Side-chain replacements in a minibinder against a bacterial CheW-like domain-containing protein

The starting design is a 69-residue minibinder that lays its first helix across a bacterial CheW-like domain-containing protein. Every structure and every effect on binding described here comes from computation, not measurement.

Target sequence: MEENKILNKKIDKEQNTLRNQNILFQGIAFYLDDNIYTLDVMYIRSIITVKKIFRVPNTTEKVLGVLNLRGSILPVYSLKMILELDDPLKNQNVITDEEKFIIMVNKDKDVFGIMIDSIYKKIVATNENYREGNFLKQWAKNFIFGGVLLDEDKEILVINIENMLKYMISLK

Starting binder sequence: MRKAKVKVEKDGEVAKVTLRFSDGSLTTEEILELLKENSKEIFEKIREVFGDDEDPDDIELEIEVKKSN

Predicted complex (target, then binder):
């Protein structure tokens, strides 16, 4: 059948393209202030616009609060505060109508949000543009980073989601 | 799994939500789990005090720990 033959040829071409690029992972890159970060899309459940986020008393300042997502109360973290940057949102009792986004992360049994300033773009990590390890001396204070991507003249810090989860579970 | 006594009060356009829990001090993780496990009751009680077609402008959360029971 001509339609099935065309479809199979298209599928084969897409598969060969991926193999030829030596893709390690794909990420959504985003800004915190003037710096660019990314995490693997396999852990991203969704990206949503900021809804109402309600502060929770007696929790660390690294937790901005909680939101209601389809009847579940889920935590939203300040990635800026986790990275020891300042986050003015930490002082707000309710966060609404911000120009910011929330990346909803799903890793194993954990579902949580990360507040980001804005989306940069989808990024593809390959052995030619990705360097793993402690290459990041100026950023290496925080063990949640797994490496750096080079996108033209921009450095993009890659988050290791397992290390970030270990840190978040230990929050006082 | 964990249940708390949920109280919701209306203060103008603010929903004041109190969760009373009967044991110990709570870590950040325990507080977040408490809220997750009581989500349905919290929002049901908010609707009771605001009405079916109205939403609060703010929700203020309080966690109270009752030790001697």
């Amino acid at each position: 059948m001509e339609e099935n033959k065309i479809l199979n040829k298209k599928i084969d071409k897409e598969q060969n393209t991926l193999r030829n690029q030596n893709i390690l992972f794909q990420g959504i890159a985003f800004y915190l202030d003037d710096n660019i970060y990314t995490l693997d899309v396999m852990y991203i459940r969704s990206i949503i616009t900021v809804k109402k986020i309600f502060r929770v008393p007696n929790t660390t300042e690294k937790v901005l609060g909680v939101l209601n997502l389809r009847g579940s109360i889920l935590p939203v973290y300040s990635l800026k505060m986790i990275l020891e940057l300042d986050d003015p949102l930490k002082n707000q009792n309710v966060i609404t109508d911000e120009e910011k986004f929330i990346i909803m992360v799903n890793k194993d049994k954990d579902v949580f949000g990360i507040m980001i300033d804005s989306i940069y773009k989808k990024i593809v990590a390959t052995n030619e543009n990705y360097r793993e390890g402690n290459f990041l001396k100026q950023w290496a204070k925080n063990f949640i980073f797994g490496g750096v991507l080079l996108d033209e003249d921009k450095e993009i810090l890659v988050i290791n989601i397992e290390n970030m989860l270990k840190y978040m579970i230990s929050l006082k | 799994m964990r249940k708390a006594k949920v109280k919701v009060e209306k203060d103008g356009e603010v929903a004041k939500v109190t969760l009373r829990f009967s044991d110990g001090s709570l870590t950040t993780e325990e507080i977040l789990e408490l809220l997750k496990e009581n989500s349905k009751e919290i929002f049901e009680k908010i609707r009771e005090v605001f009405g079916d077609d109205e939403d609060p402008d703010d929700i203020e959360l309080e966690i109270e720990v009752k030790k001697s029971n």

At one end of the helix, binder Thr28 rests on target Thr59 and Thr60 and hydrogen-bonds to the backbone of Thr60 and Lys172. Binder Ile31 lies against target Asn58 and Thr59, Leu32 against target Val63 and Pro75, and Leu35 against target Val56. Further along, binder Ser39, Ile42 and Phe43 gather around target Ile73, with Ser39 hydrogen-bonding to its backbone. Outside the helix, binder Ile59 reaches from a loop to target Phe54.

The first mutant, p.Glu60Ile, ranks about level with the starting design. Neither side chain at this binder loop position makes steady contact with the target, so the added hydrophobic surface appears to go unused. The starting design is kept.

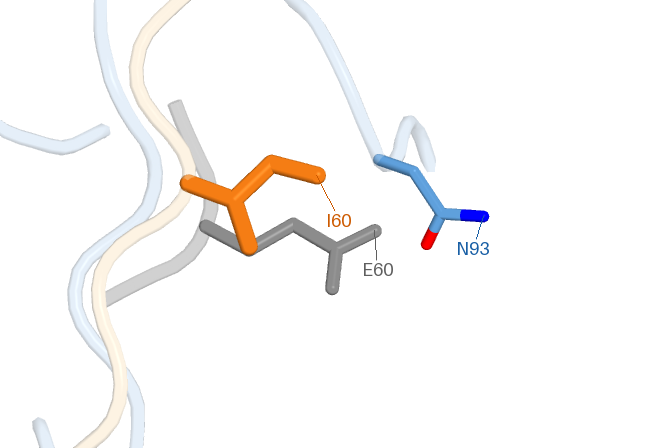
The p.Glu60Ile site near target Asn93, with the old side chain in gray, the new one in orange and the target in blue. Dashes in these pictures mark polar contacts in a single prediction; some don't hold up in repeat predictions, and the text doesn't count them.

With p.Ile31Val and p.Glu62Gln, the design is a poorer predicted binder. Binder Ile31 had rested on target Asn58 and Thr59, while Glu62 only grazed target Pro57. The mutant cannot be placed on the target with confidence, so its contacts are unknown and neither replacement can be singled out. Both are dropped.

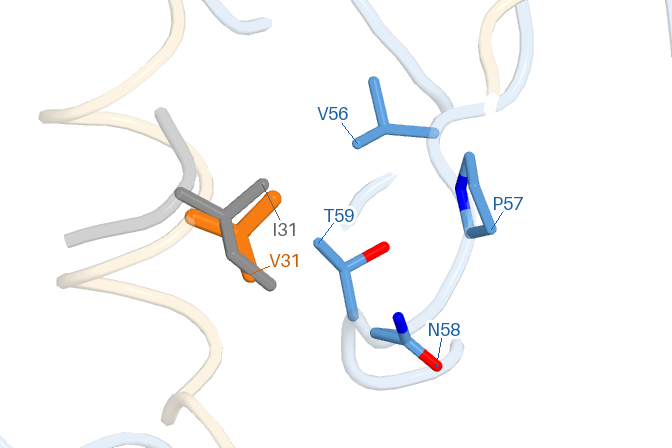
The p.Ile31Val replacement beside target Val56, Pro57, Asn58 and Thr59.

The mutant combining p.Glu29His, p.Glu33Asn and p.Glu60Ile ranks far better than the starting design. Binder Glu29 hardly reached target Ile169, whereas His29 packs against it, and binder Thr28 gains a backbone-to-backbone hydrogen bond with target Lys172. Binder positions 33 and 60 stay clear of the target. A largely neutral ring plausibly suits Ile169 better than a carboxylate does, although the replacement at 29 is not isolated. All three are carried forward in the new best design so far.

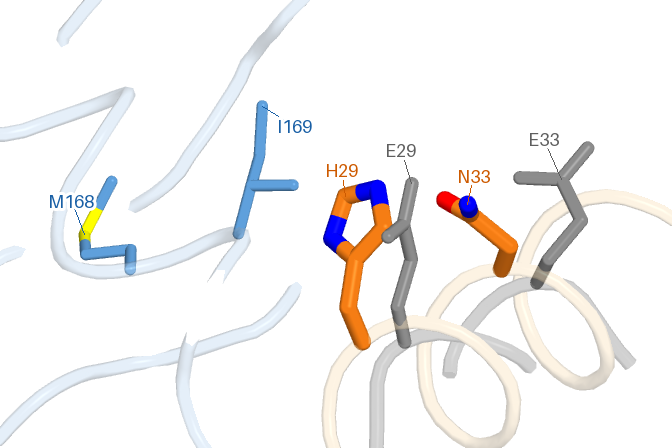
The p.Glu29His and p.Glu33Asn replacements, shown with target Met168 and Ile169.

Adding p.Ile59Val and p.Leu61Ser gives a design that is expected to be a stronger binder. Binder Ile59 had touched target Phe54 and Leu61 had touched target Val56, and the smaller residues give up these contacts. In their place, binder Ile60 and Ile63 pack on Phe54, and binder Asp57 hydrogen-bonds to target Asn68. The loop seems to settle differently, putting the previously idle Ile60 to use. This mutant becomes the best design so far.

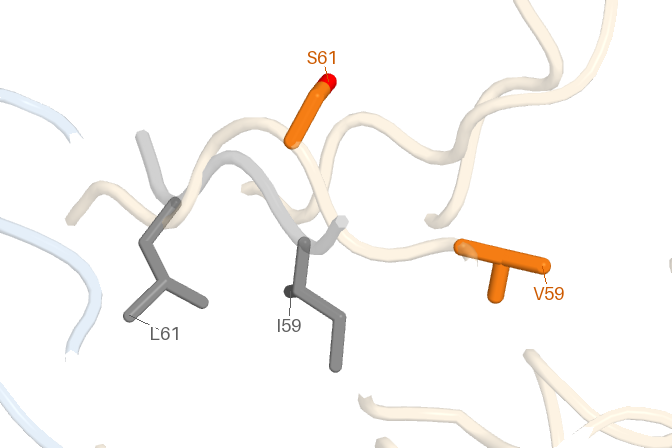
The p.Leu61Ser and p.Ile59Val sites, with the old binder superimposed on the new pose and no target residue near enough to draw.

The pair p.Ser39Leu and p.Asp57Tyr is far inferior by the score. Binder Leu39 still lies on target Ser72 and Ile73 but has no hydroxyl to bond with the Ile73 backbone. Binder Tyr57 trades the aspartate's hydrogen bond to target Asn68 for bonds to the backbone of Lys52 and Val66 and packing on Phe54, Leu67 and Asn68. Some contacts form elsewhere, but binder Lys36, Ile42 and Phe43 lose their hold on target Leu74, Ile73 and Asn68, respectively. The extra bulk may push the helix off the target's strands, and the pair is not kept.

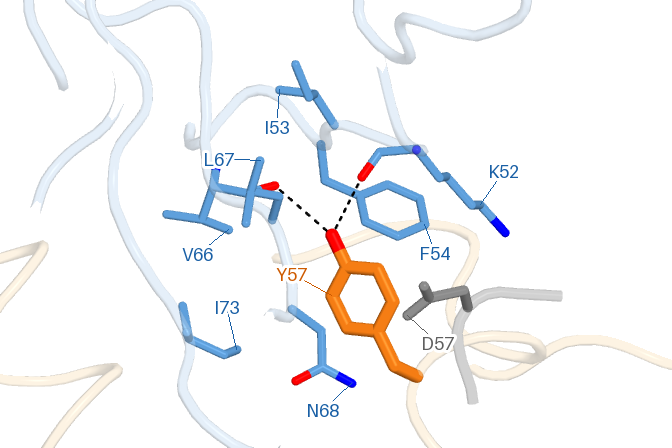
The p.Asp57Tyr replacement among target Lys52, Ile53, Phe54, Val66, Leu67, Asn68 and Ile73.

On its own, p.Ile60Pro ranks far worse than the best design so far. Proline only brushes target Phe54, which the isoleucine covered. Binder Ile63 also leaves Phe54, binder Glu64 leaves target Pro57, and binder Asp57 loses its backbone hydrogen bond to target Lys52, though it now packs on Asn68. Proline restricts the backbone and lacks an amide hydrogen, so it probably distorts the loop as well as removing a contact. Ile60 stays.

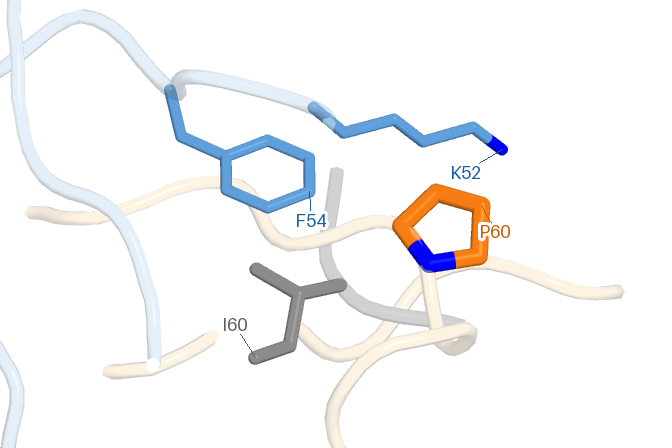
The p.Ile60Pro replacement next to target Lys52 and Phe54.

The single replacement p.Ile31Lys yields a better predicted binder. Where the isoleucine packed on target Asn58 and Thr59, the lysine hydrogen-bonds to the Asn58 backbone, and binder His29 gains a hydrogen bond to target Asp110. This stretch of target loop is polar, and a long, flexible side chain ending in a donor appears to suit it better than a branched hydrocarbon. The mutant is now the best design so far.

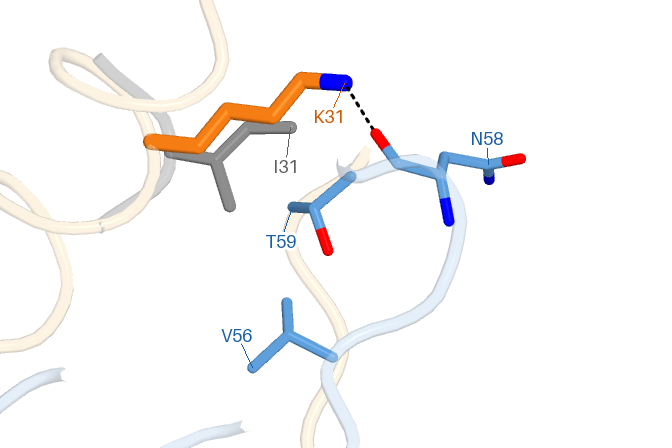
The p.Ile31Lys replacement beside target Val56, Asn58 and Thr59.

Together, p.His29Ser, p.Phe43Met and p.Glu64Asp leave the ranking essentially unchanged. Binder Ser29 keeps contact with target Ile169 but loses the bond to Asp110. Binder Met43 covers target Asn68, Gly71 and Ile73 as the phenylalanine did, and binder Asp64 still meets target Pro57. New contacts from binder Thr27, Thr28 and Asp57, to target Lys172, Val63 and Lys51 respectively, may offset the lost bond. These positions seem to allow some latitude, but the mutant is not adopted.

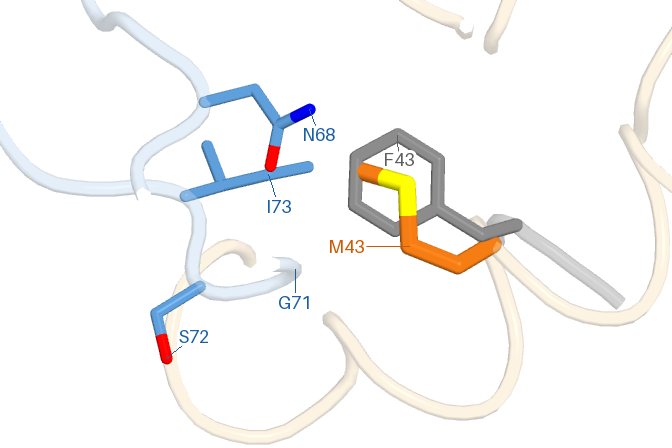
The p.Phe43Met replacement against target Asn68, Gly71, Ser72 and Ile73.

A mutant carrying p.Lys7Glu, p.Phe21Tyr and p.Ser68Glu is expected to be a much weaker binder. None of these binder positions had steady contact with the target, yet the complex is no longer modelled with confidence. The contacts offer no explanation, though an effect on the binder's own fold is possible. The replacements are discarded.

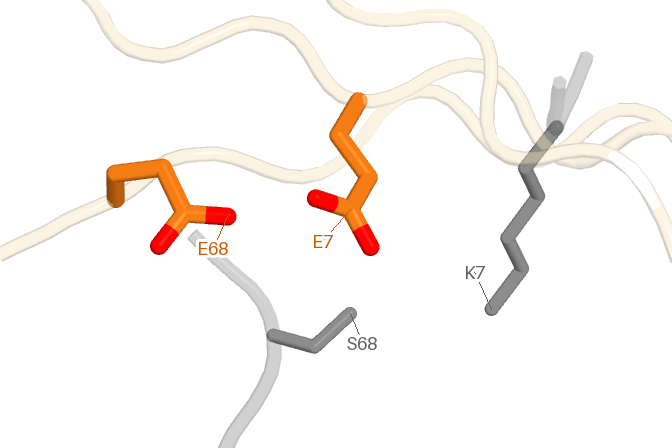
The p.Ser68Glu and p.Lys7Glu sites, with the mutant superimposed on the earlier pose and no target residue near enough to draw.

With p.Leu32Glu and p.Lys36Tyr, the design ranks far worse. Binder Leu32 had sat on target Val63 and Pro75, while binder Lys36 lay along target Leu74 and bonded to the backbone of Lys109. No reliable pose emerges for the mutant. A carboxylate on that hydrophobic patch would be costly, and a rigid tyrosine might not reproduce the lysine's reach, but the two effects cannot be separated. Neither replacement is kept.

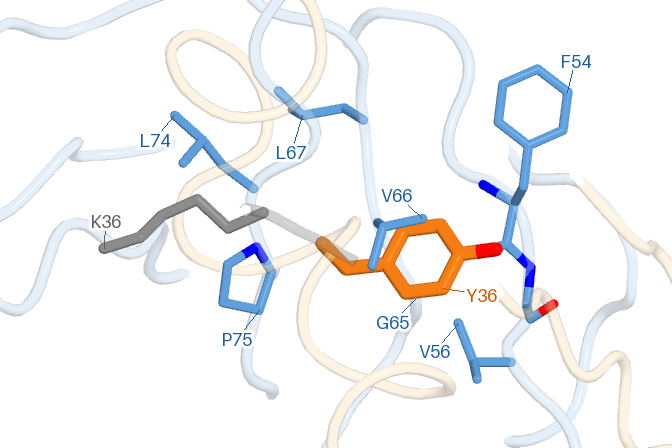
The p.Lys36Tyr replacement superimposed on the earlier pose, with target Phe54, Arg55, Val56, Gly65, Val66, Leu67, Leu74 and Pro75.

The combination of p.His29Met, p.Asp57Lys and p.Glu64Arg is a far poorer predicted binder. Binder Met29 packs on target Met168 and Ile169 but makes no bond to Asp110. Binder Lys57 still touches target Asn68 but loses the hydrogen bonds to it and to Lys52, and binder Arg64 scarcely reaches target Pro57. Both acid-to-base swaps put positive charge near a target loop bearing Lys51, Lys52 and Arg55, so repulsion may add to the cost of the lost bonds. The best design so far stands.

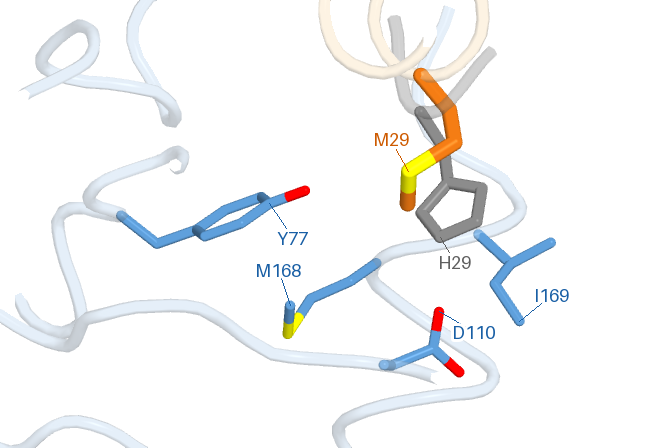
The p.His29Met replacement near target Tyr77, Asp110, Met168 and Ile169.

The p.Lys10Arg mutant ranks about the same as the best design so far. This binder strand position has no steady target contact with either residue, and the charge is conserved, which fits the lack of change. Lys10 is retained.

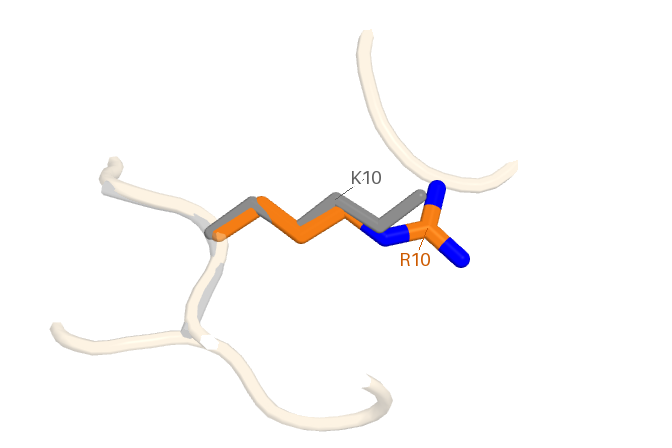
The p.Lys10Arg site, with no target residue near enough to draw.

Introducing p.His29Glu, p.Lys31Val and p.Lys36Ser makes the design inferior by the score. Binder Glu29 loses the bond to target Asp110 and barely meets Ile169. Binder Val31 packs on target Thr59 instead of bonding to the Asn58 backbone. Binder Ser36 gives up target Leu74 and Lys109 and only skims Ile73. The helix thus sheds hydrogen bonds at each changed position, and Glu29 may also be repelled by Asp110. The mutant is set aside.

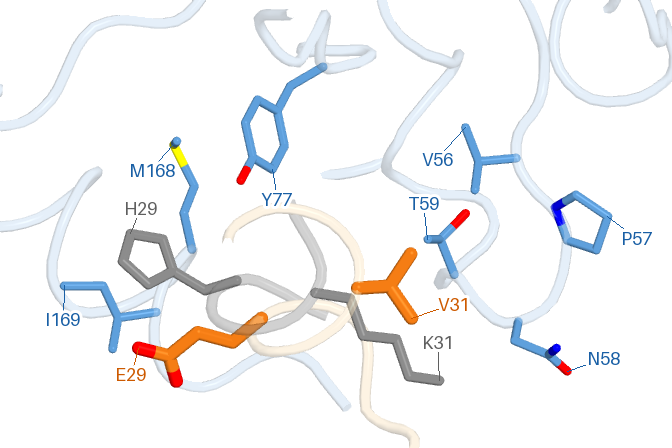
The p.Lys31Val and p.His29Glu replacements with target Val56, Pro57, Asn58, Thr59, Tyr77, Met168 and Ile169.

The mutant with p.Leu32Met, p.Leu35Ile and p.Ile63Gln ranks far worse. Binder Met32 keeps target Pro75 but exchanges Val63 for Val56 and Thr59, and binder Ile35 adds target Ile73 to its contact with Val56. Binder Gln63 abandons target Phe54 and merely grazes Pro57. Binder Thr28 gains a backbone bond to target Leu171, but Asp57 loses its bond to target Lys52 and Glu64 its packing on target Pro57. A looser grip around Phe54 is a plausible cause, although the helix replacements may contribute. None is carried forward.

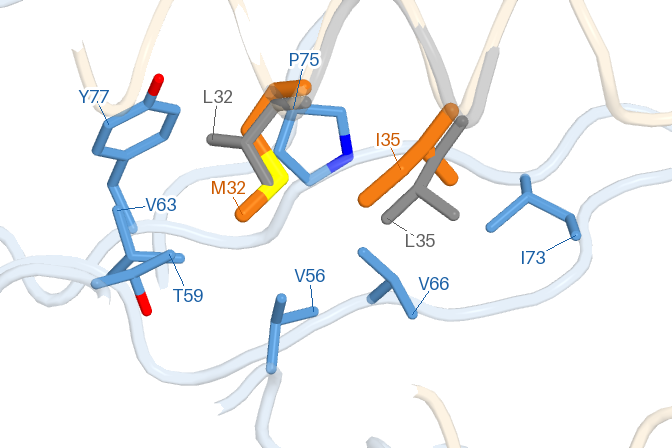
The p.Leu32Met and p.Leu35Ile replacements among target Val56, Thr59, Val63, Val66, Ile73, Pro75 and Tyr77.

The pair p.Lys7Glu and p.Asp52Glu is expected to bind about as well as the best design so far. Both binder positions lack steady target contact before and after. Since Glu7 is tolerated here, the earlier setback involving it more likely reflects p.Phe21Tyr, p.Ser68Glu or the combination. The pair is not adopted.

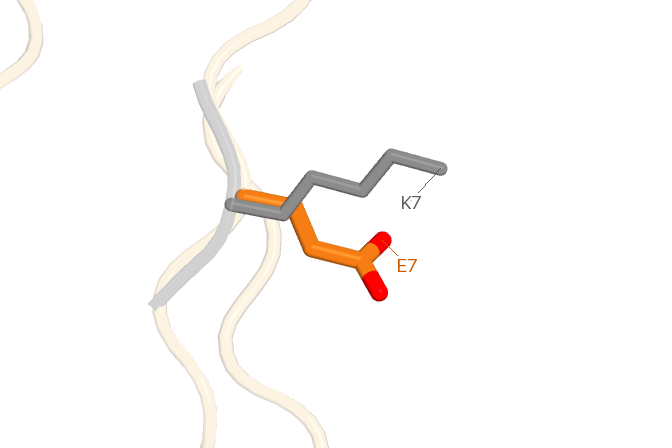
The p.Lys7Glu site, with no target residue near enough to draw.

Combining p.Leu35Ile, p.Asp57Lys and p.Ile60Val produces a poorer predicted binder. Binder Ile35 again touches target Val56 and Ile73, and binder Val60 stays on target Phe54. Binder Lys57, however, loses the aspartate's hydrogen bonds and makes only glancing contact with target Lys52, Phe54 and Asn68. Binder Ile63 moves from Phe54 to target Ile73 and forms a backbone bond with Arg55, while binder Glu64 bonds to target Asn58. These gains evidently do not compensate. Lysine at 57 again appears ill suited, though it is never tested alone, and the mutant is dropped.

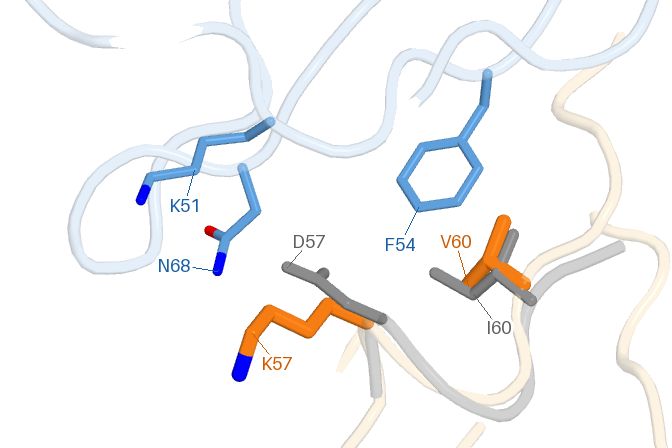
The p.Asp57Lys and p.Ile60Val replacements near target Lys51, Phe54 and Asn68.

With p.Thr27Phe, p.Lys31Tyr and p.Ser39Thr, the design is expected to be a far weaker binder. Binder Thr27 had lightly touched target Ile169, Leu171 and Lys172, while binder Lys31 and Ser39 bonded to the backbone of target Asn58 and Ile73. The mutant's placement is too uncertain for its contacts to be read. Two aromatic rings and an added methyl group may crowd the helix against the target, but no single cause is established. The replacements are not kept.

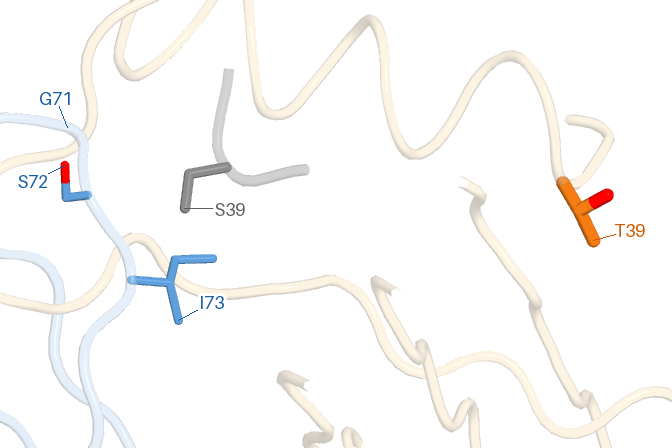
The p.Ser39Thr replacement superimposed on the earlier pose, beside target Gly71, Ser72 and Ile73.

The best design overall is the one completed by p.Ile31Lys, which also carries p.Glu29His, p.Glu33Asn, p.Ile59Val, p.Glu60Ile and p.Leu61Ser. It ranks far better than the starting design, and its interface is modelled with confidence.

Final binder sequence: MRKAKVKVEKDGEVAKVTLRFSDGSLTTHEKLNLLKENSKEIFEKIREVFGDDEDPDDVISEIEVKKSN

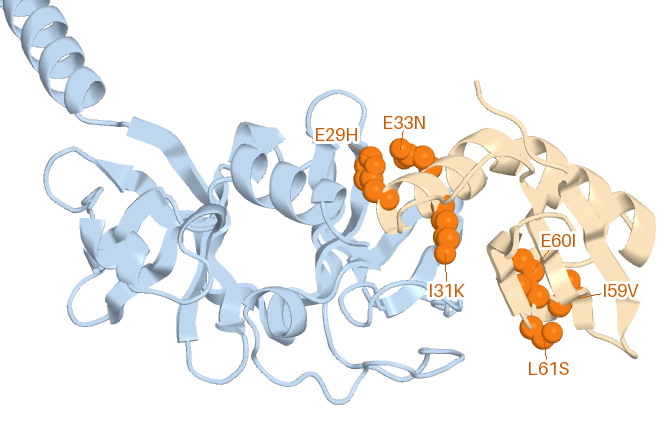
The whole final complex, with the target in pale blue, the binder in pale orange and the side chains that differ from the start as orange spheres.

Against this target, the predictions favor a helix with a hydrophobic contact face and well-placed hydrogen-bond donors. Binder Leu32 and Leu35 cover target Val63, Pro75 and Val56, while binder Ile42 and Phe43 cover target Ile73, with methionine apparently acceptable at 43. Binder Thr28, Lys31, Lys36 and the small Ser39 bond to the target backbone at Thr60 and Lys172, Asn58, Lys109 and Ile73, respectively. Of these, only the preference for lysine over isoleucine at 31 is shown in isolation. Binder position 29 appears to want a non-acidic residue against target Ile169, and histidine can also reach Asp110.

The predictions also favor a second grip from the binder's loop and following strand, with aliphatic residues at 60 and 63 on target Phe54 and an aspartate at 57 bonded to target Lys52 and Asn68. They plainly disfavor proline at 60. With less certainty, because these replacements came in groups, they disfavor lysine or tyrosine at 57, a charge at 32, a polar residue at 63, larger side chains at 39, and loss of the lysines at 31 and 36.